User: The target is an HPr-rel-A system PqqD family peptide chaperone from a Planctomycetota bacterium.

Target sequence: MQSLKKRSDLLVEEIEDEVVIYDPRTHRVHHLNPMASIIWELFDVSVSPQEIVKEIVEALKTDSSTVEKDVQETLKHLQERGLLE

Starting nanobody, numbered sequentially: QVQLVESGGGLVQAGGSLRLSCAASGRIDSIGAMGWFRQAQGKEREFVATINLSDGSTYYTNSVKGRFTISRDDATNTVYLQMNSLKPEDTAIYYCAALVPLSSDGGHDREAALYWGQGTQVTVSS

Co-folded model of the target and the binder:
């Protein structure tokens, strides 16, 4: 199982509940949508994708299979952008 | 490519004011937003203010809200940061930044390239 962790060298700001990330290695800015922003912030308190899914399902009281898919797609996207280590 | 030139930095007493300018040149029609970041000695660069060039909307980091105002002059492709009620904690190198939108990724995030100026020093004495 692969452990995912935020990079510490990113510049992060929150604008109206959405996360904006500047990556100094690529000089790119990533303005995350609302769900991706929630997932990003849960990395501060969660150690695994499964824990992130559990927290979202509990908070939104919604279907866990839909949440799991959204979380996995979002994590894959963040990883492809090089924002996780 | 986009080039940015800052001016207007300097030394000022606490409570004073400065106005920073940033002139953009090059491929300026591709710029979606302009803004300011700052970097204090020994700290990471942090966001200060931004202005969206399509609709004029502005956003400020909390520590400067009510004291700093970002504005633009479309005729000269220049963005300004009016800094009032300056505090010693505002001491930093201030960098102009220009945001050039890139293609979207199908909804997870919007991606852009960020171009930087050379920076201008602002020093606020107590």
């Amino acid at each position: 199982m692969q452990s995912l962790k935020k990079r510490s060298d990113l510049l992060v700001e929150e604008i109206e509940d959405e996360v904006v990330i500047y990556d100094p290695r690529t000089h790119r800015v990533h303005h995350l949508n609302p769900m991706a922003s929630i997932i990003w912030e849960l990395f501060d308190v969660s150690v695994s994708p499964q824990e992130i899914v559990k927290e979202i399902v509990e908070a939104l009281k919604t279907d866990s299979s839909t949440v799991e898919k959204d979380v996995q797609e979002t994590l894959k996207h963040l990883q492809e952008r090089g924002l996780l280590e | 490519q986009v080039q940015l030139v800052e001016s207007g930095g300097g030394l000022v007493q606490a409570g004073g004011s400065l106005r920073l300018s940033c002139a953009a040149s090059g491929r300026i029609d591709s710029i979606g937003a302009m803004g300011w970041f700052r970097q204090a000695q020994g700290k990471e660069r942090e966001f200060v203010a931004t202005i969206n060039l399509s609709d004029g909307s502005t956003y400020y980091t909390n520590s400067v809200k009510g004291r700093f105002t970002i504005s633009r002059d479309d005729a000269t492709n220049t963005v300004y940061l009016q800094m009032n009620s300056l505090k010693p904690e505002d001491t930093a190198i201030y960098y102009c930044a220009a945001l050039v939108p890139l293609s979207s990724d199908g909804g997870h995030d919007r991606e852009a390239a960020l171009y930087w100026g050379q920076g201008t020093q602002v020093t606020v004495s107590s």

Advisor: All structures and outcomes here come from computational prediction and may not reflect real binding.

User: In the binder's CDR3, Asp109 hydrogen-bonds to target His30 and His77 and forms a salt bridge with Arg81, while Glu111 pairs with target Arg28 and Arg81. Does p.Asp109Asn/p.Glu111Met enhance predicted affinity?

Advisor: No, it is diminished, and the model cannot place the binder reliably. Removing both negative charges beside these arginines may be responsible. The starting design remains the parent, the best design so far.

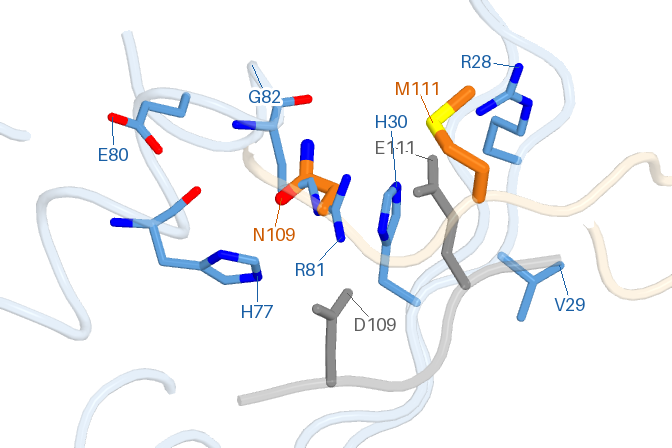
p.Asp109Asn/p.Glu111Met laid onto the parent's pose near target Arg28, His30, His77 and Arg81, with old side chains gray, new ones orange and target residues blue. Dashes in these pictures mark polar contacts in a single prediction; the text counts only contacts that most of the models share.

User: Binder Leu99 rests against target Val29. Is binding predicted to be better with p.Leu99Met?

Advisor: No, worse, with no dependable pose. Branched leucine may fit against the valine better than flexible methionine does.

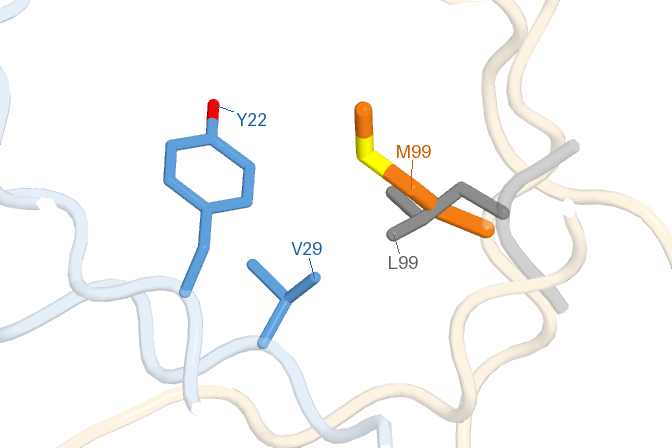
p.Leu99Met with target Tyr22 and Val29.

User: Binder His108 lies against target Thr74 and His77 and makes a backbone hydrogen bond with Asn33. Does p.His108Gln retain less predicted affinity?

Advisor: Yes, less, and its placement is uncertain. The flat ring may suit this target helix better than an amide.

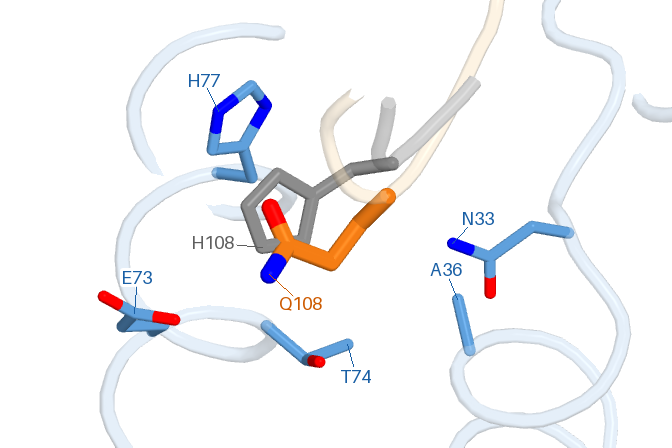
p.His108Gln with target Asn33, Glu73, Thr74 and His77.

User: Binder Gly106 has no steady target contact. Does p.Gly106Ser enhance predicted affinity?

Advisor: Yes, and it becomes the parent. Ser106 hydrogen-bonds to target His77, probably helping to anchor the loop, while binder His108 shifts its packing from target Thr74 to Glu73.

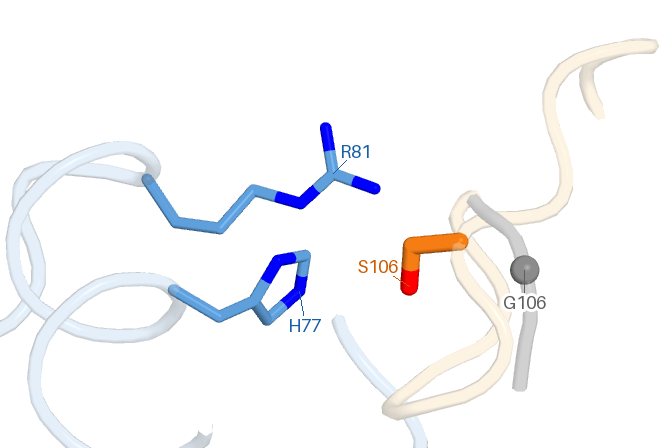
p.Gly106Ser with target His77 and Arg81.

User: Binder Leu102 leans on target Arg28, and Glu111 bridges that arginine and Arg81. Is binding predicted to be better with p.Leu102Met/p.Glu111Asp?

Advisor: No, far worse, and no clear pose emerges. The shorter aspartate may fail to span the arginines, though either swap could be responsible.

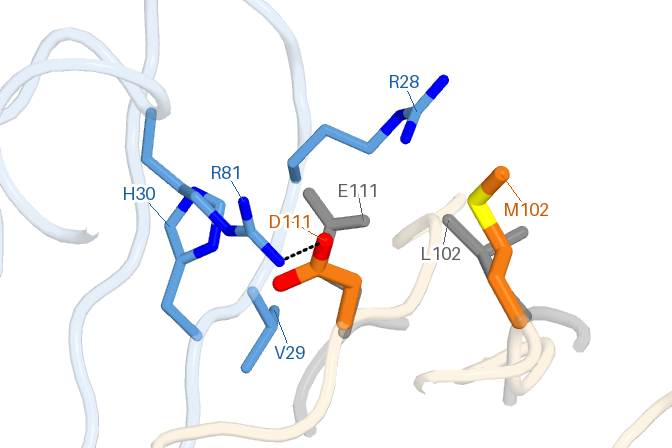
p.Leu102Met/p.Glu111Asp with target Arg28, His30 and Arg81.

User: Binder Ser104 grazes target Arg81, and Ala113 grazes target His27. Does p.Ser104Ala/p.Ala113Glu retain less predicted affinity?

Advisor: No, it holds more, and both swaps carry forward. Ala104 has no steady contact, and Glu113 only brushes target His27 and Arg28. Attraction to that arginine might help, but the contacts leave the gain unexplained.

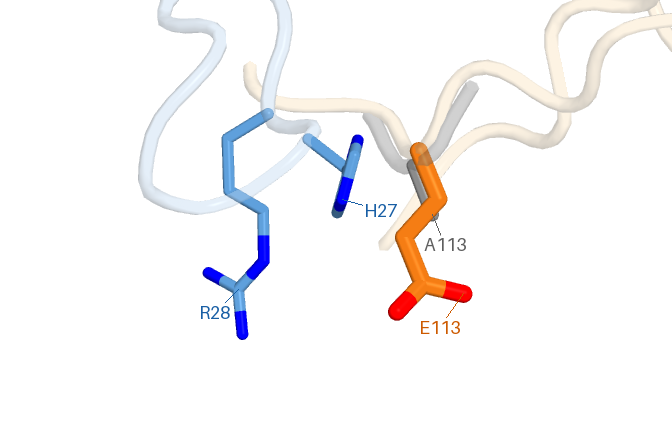
p.Ala113Glu with target His27 and Arg28.

User: Binder His108 sits against target Glu73 and His77, while Asp109 and Glu111 keep their salt bridges. Does p.His108Asn/p.Asp109His/p.Glu111Gln enhance predicted affinity?

Advisor: No, it is greatly diminished. Asn108 hydrogen-bonds to target His77, His109 packs among target His30, Leu32, Leu78 and Arg81, and Gln111 touches target His30 and Arg81. But the swapped acids' salt bridges vanish, as does binder Ser106's hydrogen bond, and these losses probably outweigh the new contacts.

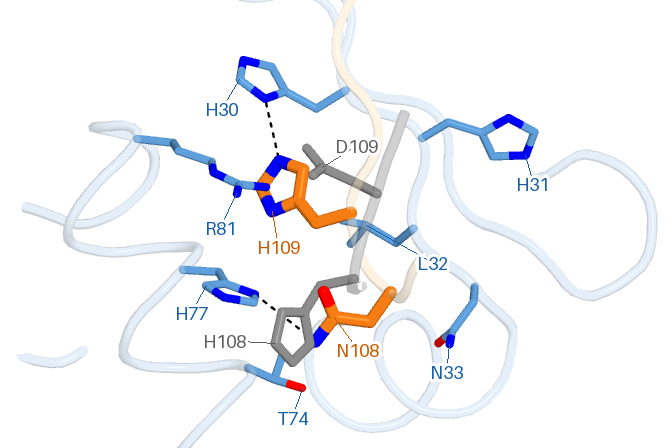
p.His108Asn/p.Asp109His with target His30, Leu32, Asn33, His77 and Arg81.

User: Binder Leu114 packs against target Tyr22 and Val29, with a backbone bond to His27. Is binding predicted to be better with p.Leu114Met?

Advisor: Yes, better, so this is the new parent. The contacts are unchanged, and methionine may simply mould more closely to this hydrophobic patch.

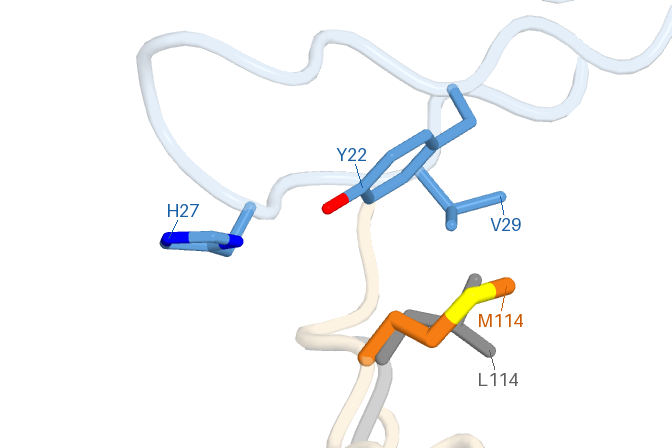
p.Leu114Met with target Tyr22, His27 and Val29.

User: Binder Gly107 hydrogen-bonds through its backbone to target Asn33. Does p.Gly107Pro retain less predicted affinity?

Advisor: No, about the same, so the parent stands. The bond survives, suggesting that the loop accommodates proline's restricted backbone.

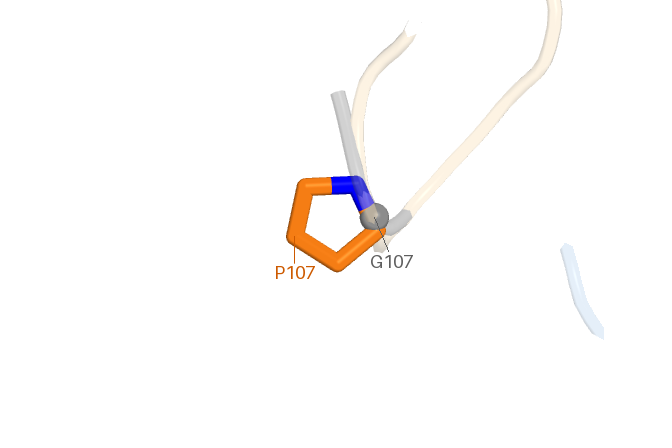
Close-up of p.Gly107Pro, with no target residue near enough to be drawn.

User: Binder Arg110 holds target His31 through both backbone and side chain, and Glu113 skims target His27. Does p.Arg110Ser/p.Glu113Leu enhance predicted affinity?

Advisor: No, it falls sharply. Ser110 keeps only the backbone bond, and Leu113 hardly meets the target. Binder Glu111 gains a hydrogen bond to target His30, but Asp109 loses its own, and Ser106 and His108 lose contacts with the helix. The loop seems disturbed, possibly by either swap.

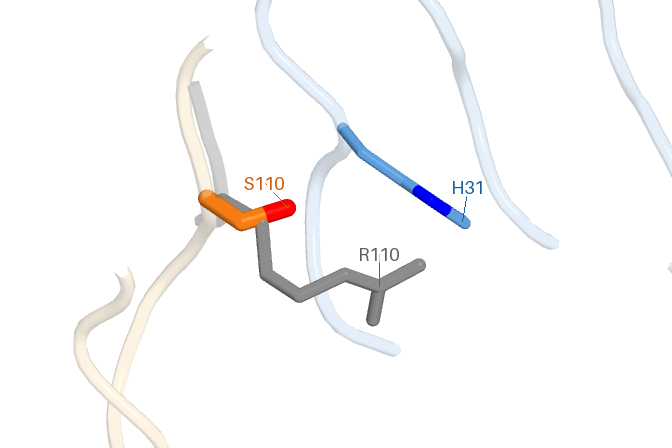
p.Arg110Ser with target His31.

User: Binder Glu111 still bridges target Arg28 and Arg81. Is binding predicted to be better with p.Glu111Asp alone?

Advisor: No, far worse, with no trustworthy pose. In this parent, with Asp109 nearby, the acid seems to need glutamate's reach.

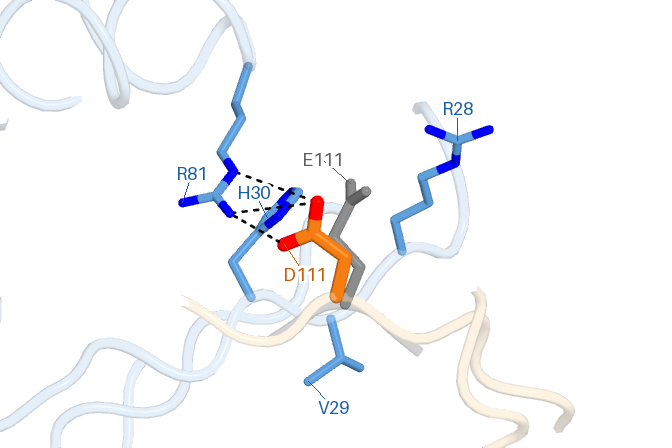
p.Glu111Asp with target Arg28, His30 and Arg81.

User: Binder Gly107 bonds to target Asn33, Asp109 to target His30, His77 and Arg81, and Glu111 to both arginines. Does p.Gly107Pro/p.Asp109Met/p.Glu111Asp retain less predicted affinity?

Advisor: No, it holds more, and all three swaps enter the parent. Pro107 keeps the backbone bond, and Met109 nestles among target Leu32, His77, Leu78 and Arg81. Asp111 lets go of target Arg28 but bonds to His30 and Arg81, as Asp109 used to. Binder His108 gains packing against target Asp70 and a hydrogen bond to Glu73.

Plausibly, methionine fills a partly hydrophobic pocket while Asp111 takes over the polar role without a competing acid beside it. A swap that is harmful alone can thus belong to a favorable combination.

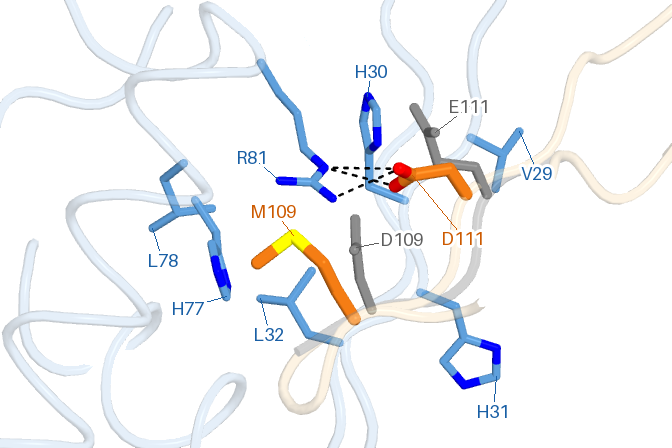
p.Asp109Met/p.Glu111Asp with target His30, Leu32, His77, Leu78 and Arg81.

User: Binder Leu99 touches target Val29, and Ala112 pairs with that valine's backbone. Does p.Leu99Tyr/p.Ala112Val enhance predicted affinity?

Advisor: No, it is greatly diminished, and the model settles on no pose. Tyrosine at 99 or a branched residue at 112 may crowd the strand pairing, but their effects cannot be separated.

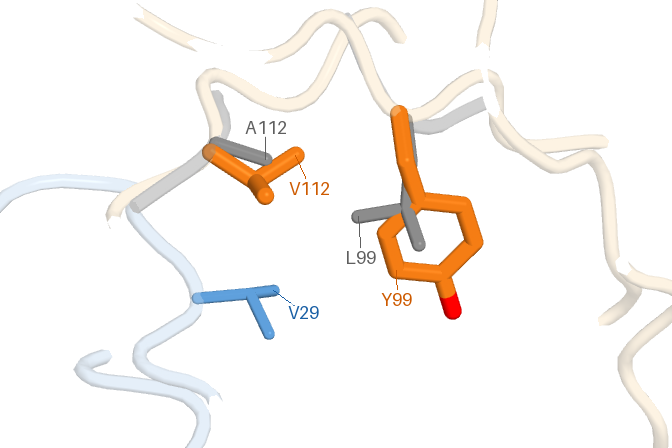
p.Leu99Tyr/p.Ala112Val with target Val29.

User: Binder Asp111 hydrogen-bonds to target His30 and forms a salt bridge with Arg81. Is binding predicted to be better with p.Asp111Phe?

Advisor: No, worse. The ring lies against target Arg28, His30 and Arg81, and binder His108 slips off target His77. Packing apparently cannot replace an acid in this basic patch.

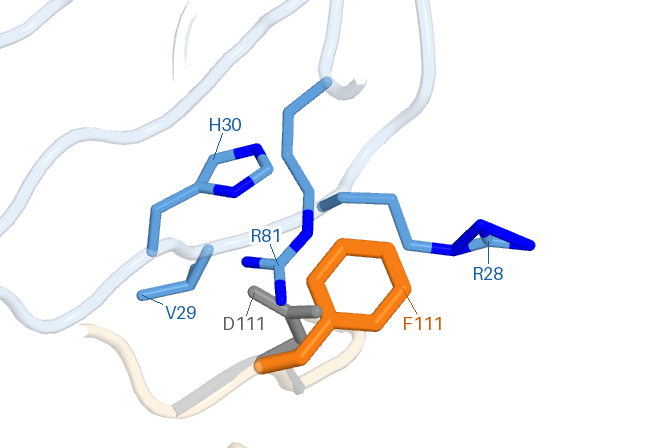
p.Asp111Phe with target Arg28, His30 and Arg81.

User: In CDR2, binder Tyr59 packs against target Ile15 and bonds to the Glu14 backbone. Binder Arg110 holds target His31, and Glu113 skims target His27 and Arg28. Does p.Tyr59Asp/p.Arg110Glu/p.Glu113Arg retain less predicted affinity?

Advisor: Yes, less. Asp59 loses contact, Glu110 keeps only its backbone bond, and Arg113 rests on target His27. Binder Asp105 gains a salt bridge to target Arg81, but framework Phe37 and Phe47 leave target Leu11 and Glu13, and His108 leaves target His77. The acidic stretch around target Glu14 may repel the new acids, though no swap is isolated.

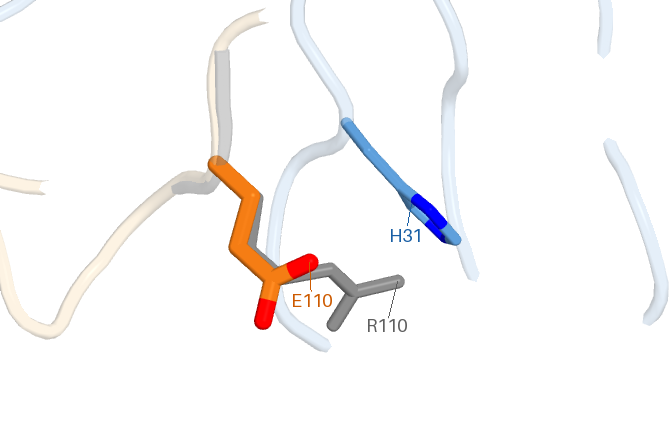
p.Arg110Glu with target His31.

User: Binder Ala104 has no steady contact, and Arg110 still holds target His31. Does p.Ala104Thr/p.Arg110Asn enhance predicted affinity?

Advisor: Yes, and both swaps are kept. Thr104 hydrogen-bonds to target Arg81, and binder Asp105 forms a salt bridge there, despite nearing the like-charged target Glu80. Asn110 keeps only the backbone bond, while binder Phe37 and His108 lose packing on target Leu11 and His77, respectively. The added bonds to Arg81 may outweigh these losses, and arginine at 110 appears dispensable here.

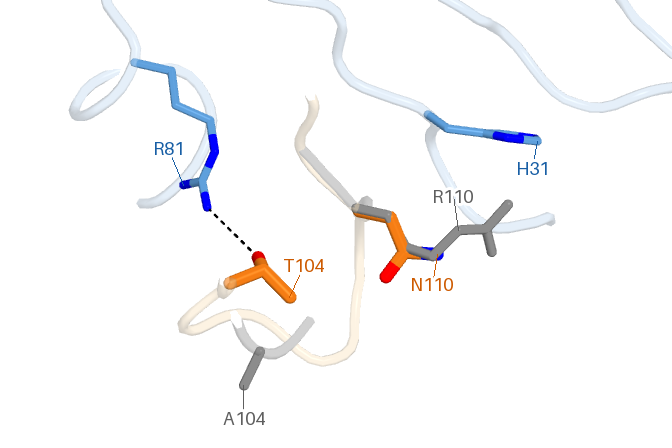
p.Ala104Thr/p.Arg110Asn with target His31 and Arg81.

User: Binder Leu102 leans on target Arg28. Is binding predicted to be better with p.Leu102Ile?

Advisor: No, about the same, so leucine stays. Isoleucine makes the same contact, and binder Phe37 returns to target Leu11. Either shape seems to suit the arginine's aliphatic stem.

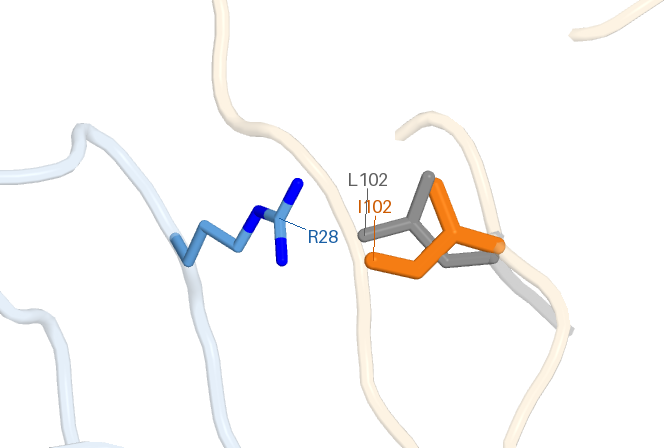
p.Leu102Ile with target Arg28.

User: Binder Asp55 in CDR2 has no steady contact, and Ala112 pairs with the backbone of target Val29. Does p.Asp55Ser/p.Ala112Tyr retain less predicted affinity?

Advisor: No, about the same, and the parent stands. Ser55 stays out of contact, Tyr112 keeps the backbone bond and adds packing on target Val29, and binder Glu113 pairs with target Arg28. Position 112 apparently has room for a ring, but the extra contacts bring no clear gain.

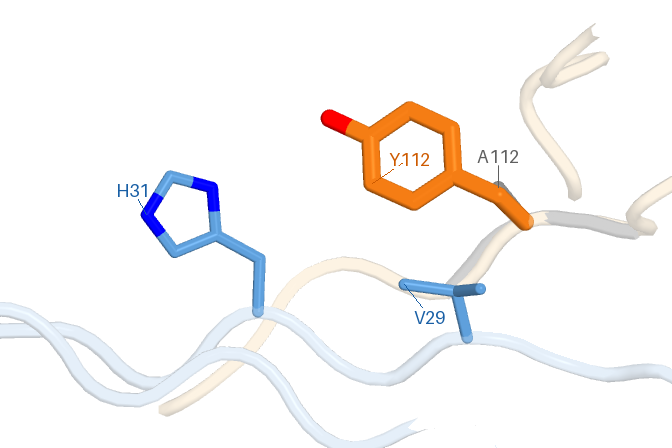
p.Ala112Tyr with target Val29 and His31.

User: Which design is best overall, and what does this target want?

Advisor: The p.Ala104Thr/p.Arg110Asn variant, with the swaps it inherits, has a confidently modelled interface and is predicted to bind far better than the start.

Its sequence is: QVQLVESGGGLVQAGGSLRLSCAASGRIDSIGAMGWFRQAQGKEREFVATINLSDGSTYYTNSVKGRFTISRDDATNTVYLQMNSLKPEDTAIYYCAALVPLSTDSPHMNDAEMYWGQGTQVTVSS

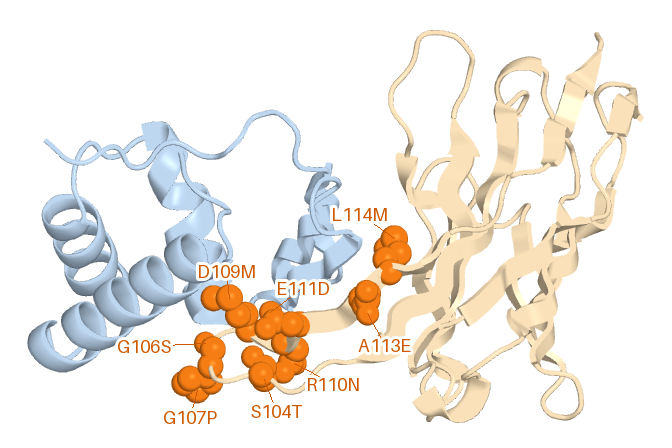
The whole final complex, with the target pale blue, the binder pale orange and side chains that differ from the start as orange spheres.

The predictions favor a CDR3 whose backbone pairs with target His27, Val29, His31 and Asn33 through binder positions 114, 112, 110 and 108. On the hydrophobic patch at target Tyr22 and Val29, they favor binder Leu99 and Met114, with framework Trp116 on the tyrosine. Leucine or isoleucine at 102 covers target Arg28, while binder Phe47 and Tyr59 hold the strand from target Glu13 to Ile15.

Along the target helix, they favor small hydroxyl side chains at binder 104 and 106 for Arg81 and His77, Asp105 for Arg81, and histidine at 108 near Glu73. Binder 111 needs an acid facing target Arg81: glutamate alongside Asp109 or, better, aspartate alongside Pro107 and a Met109 that reaches target Leu32 and Leu78.

They disfavor removing the acid at binder 111, shortening it without the accompanying swaps, replacing Leu99 or His108, and combinations that give up Tyr59 or Glu113.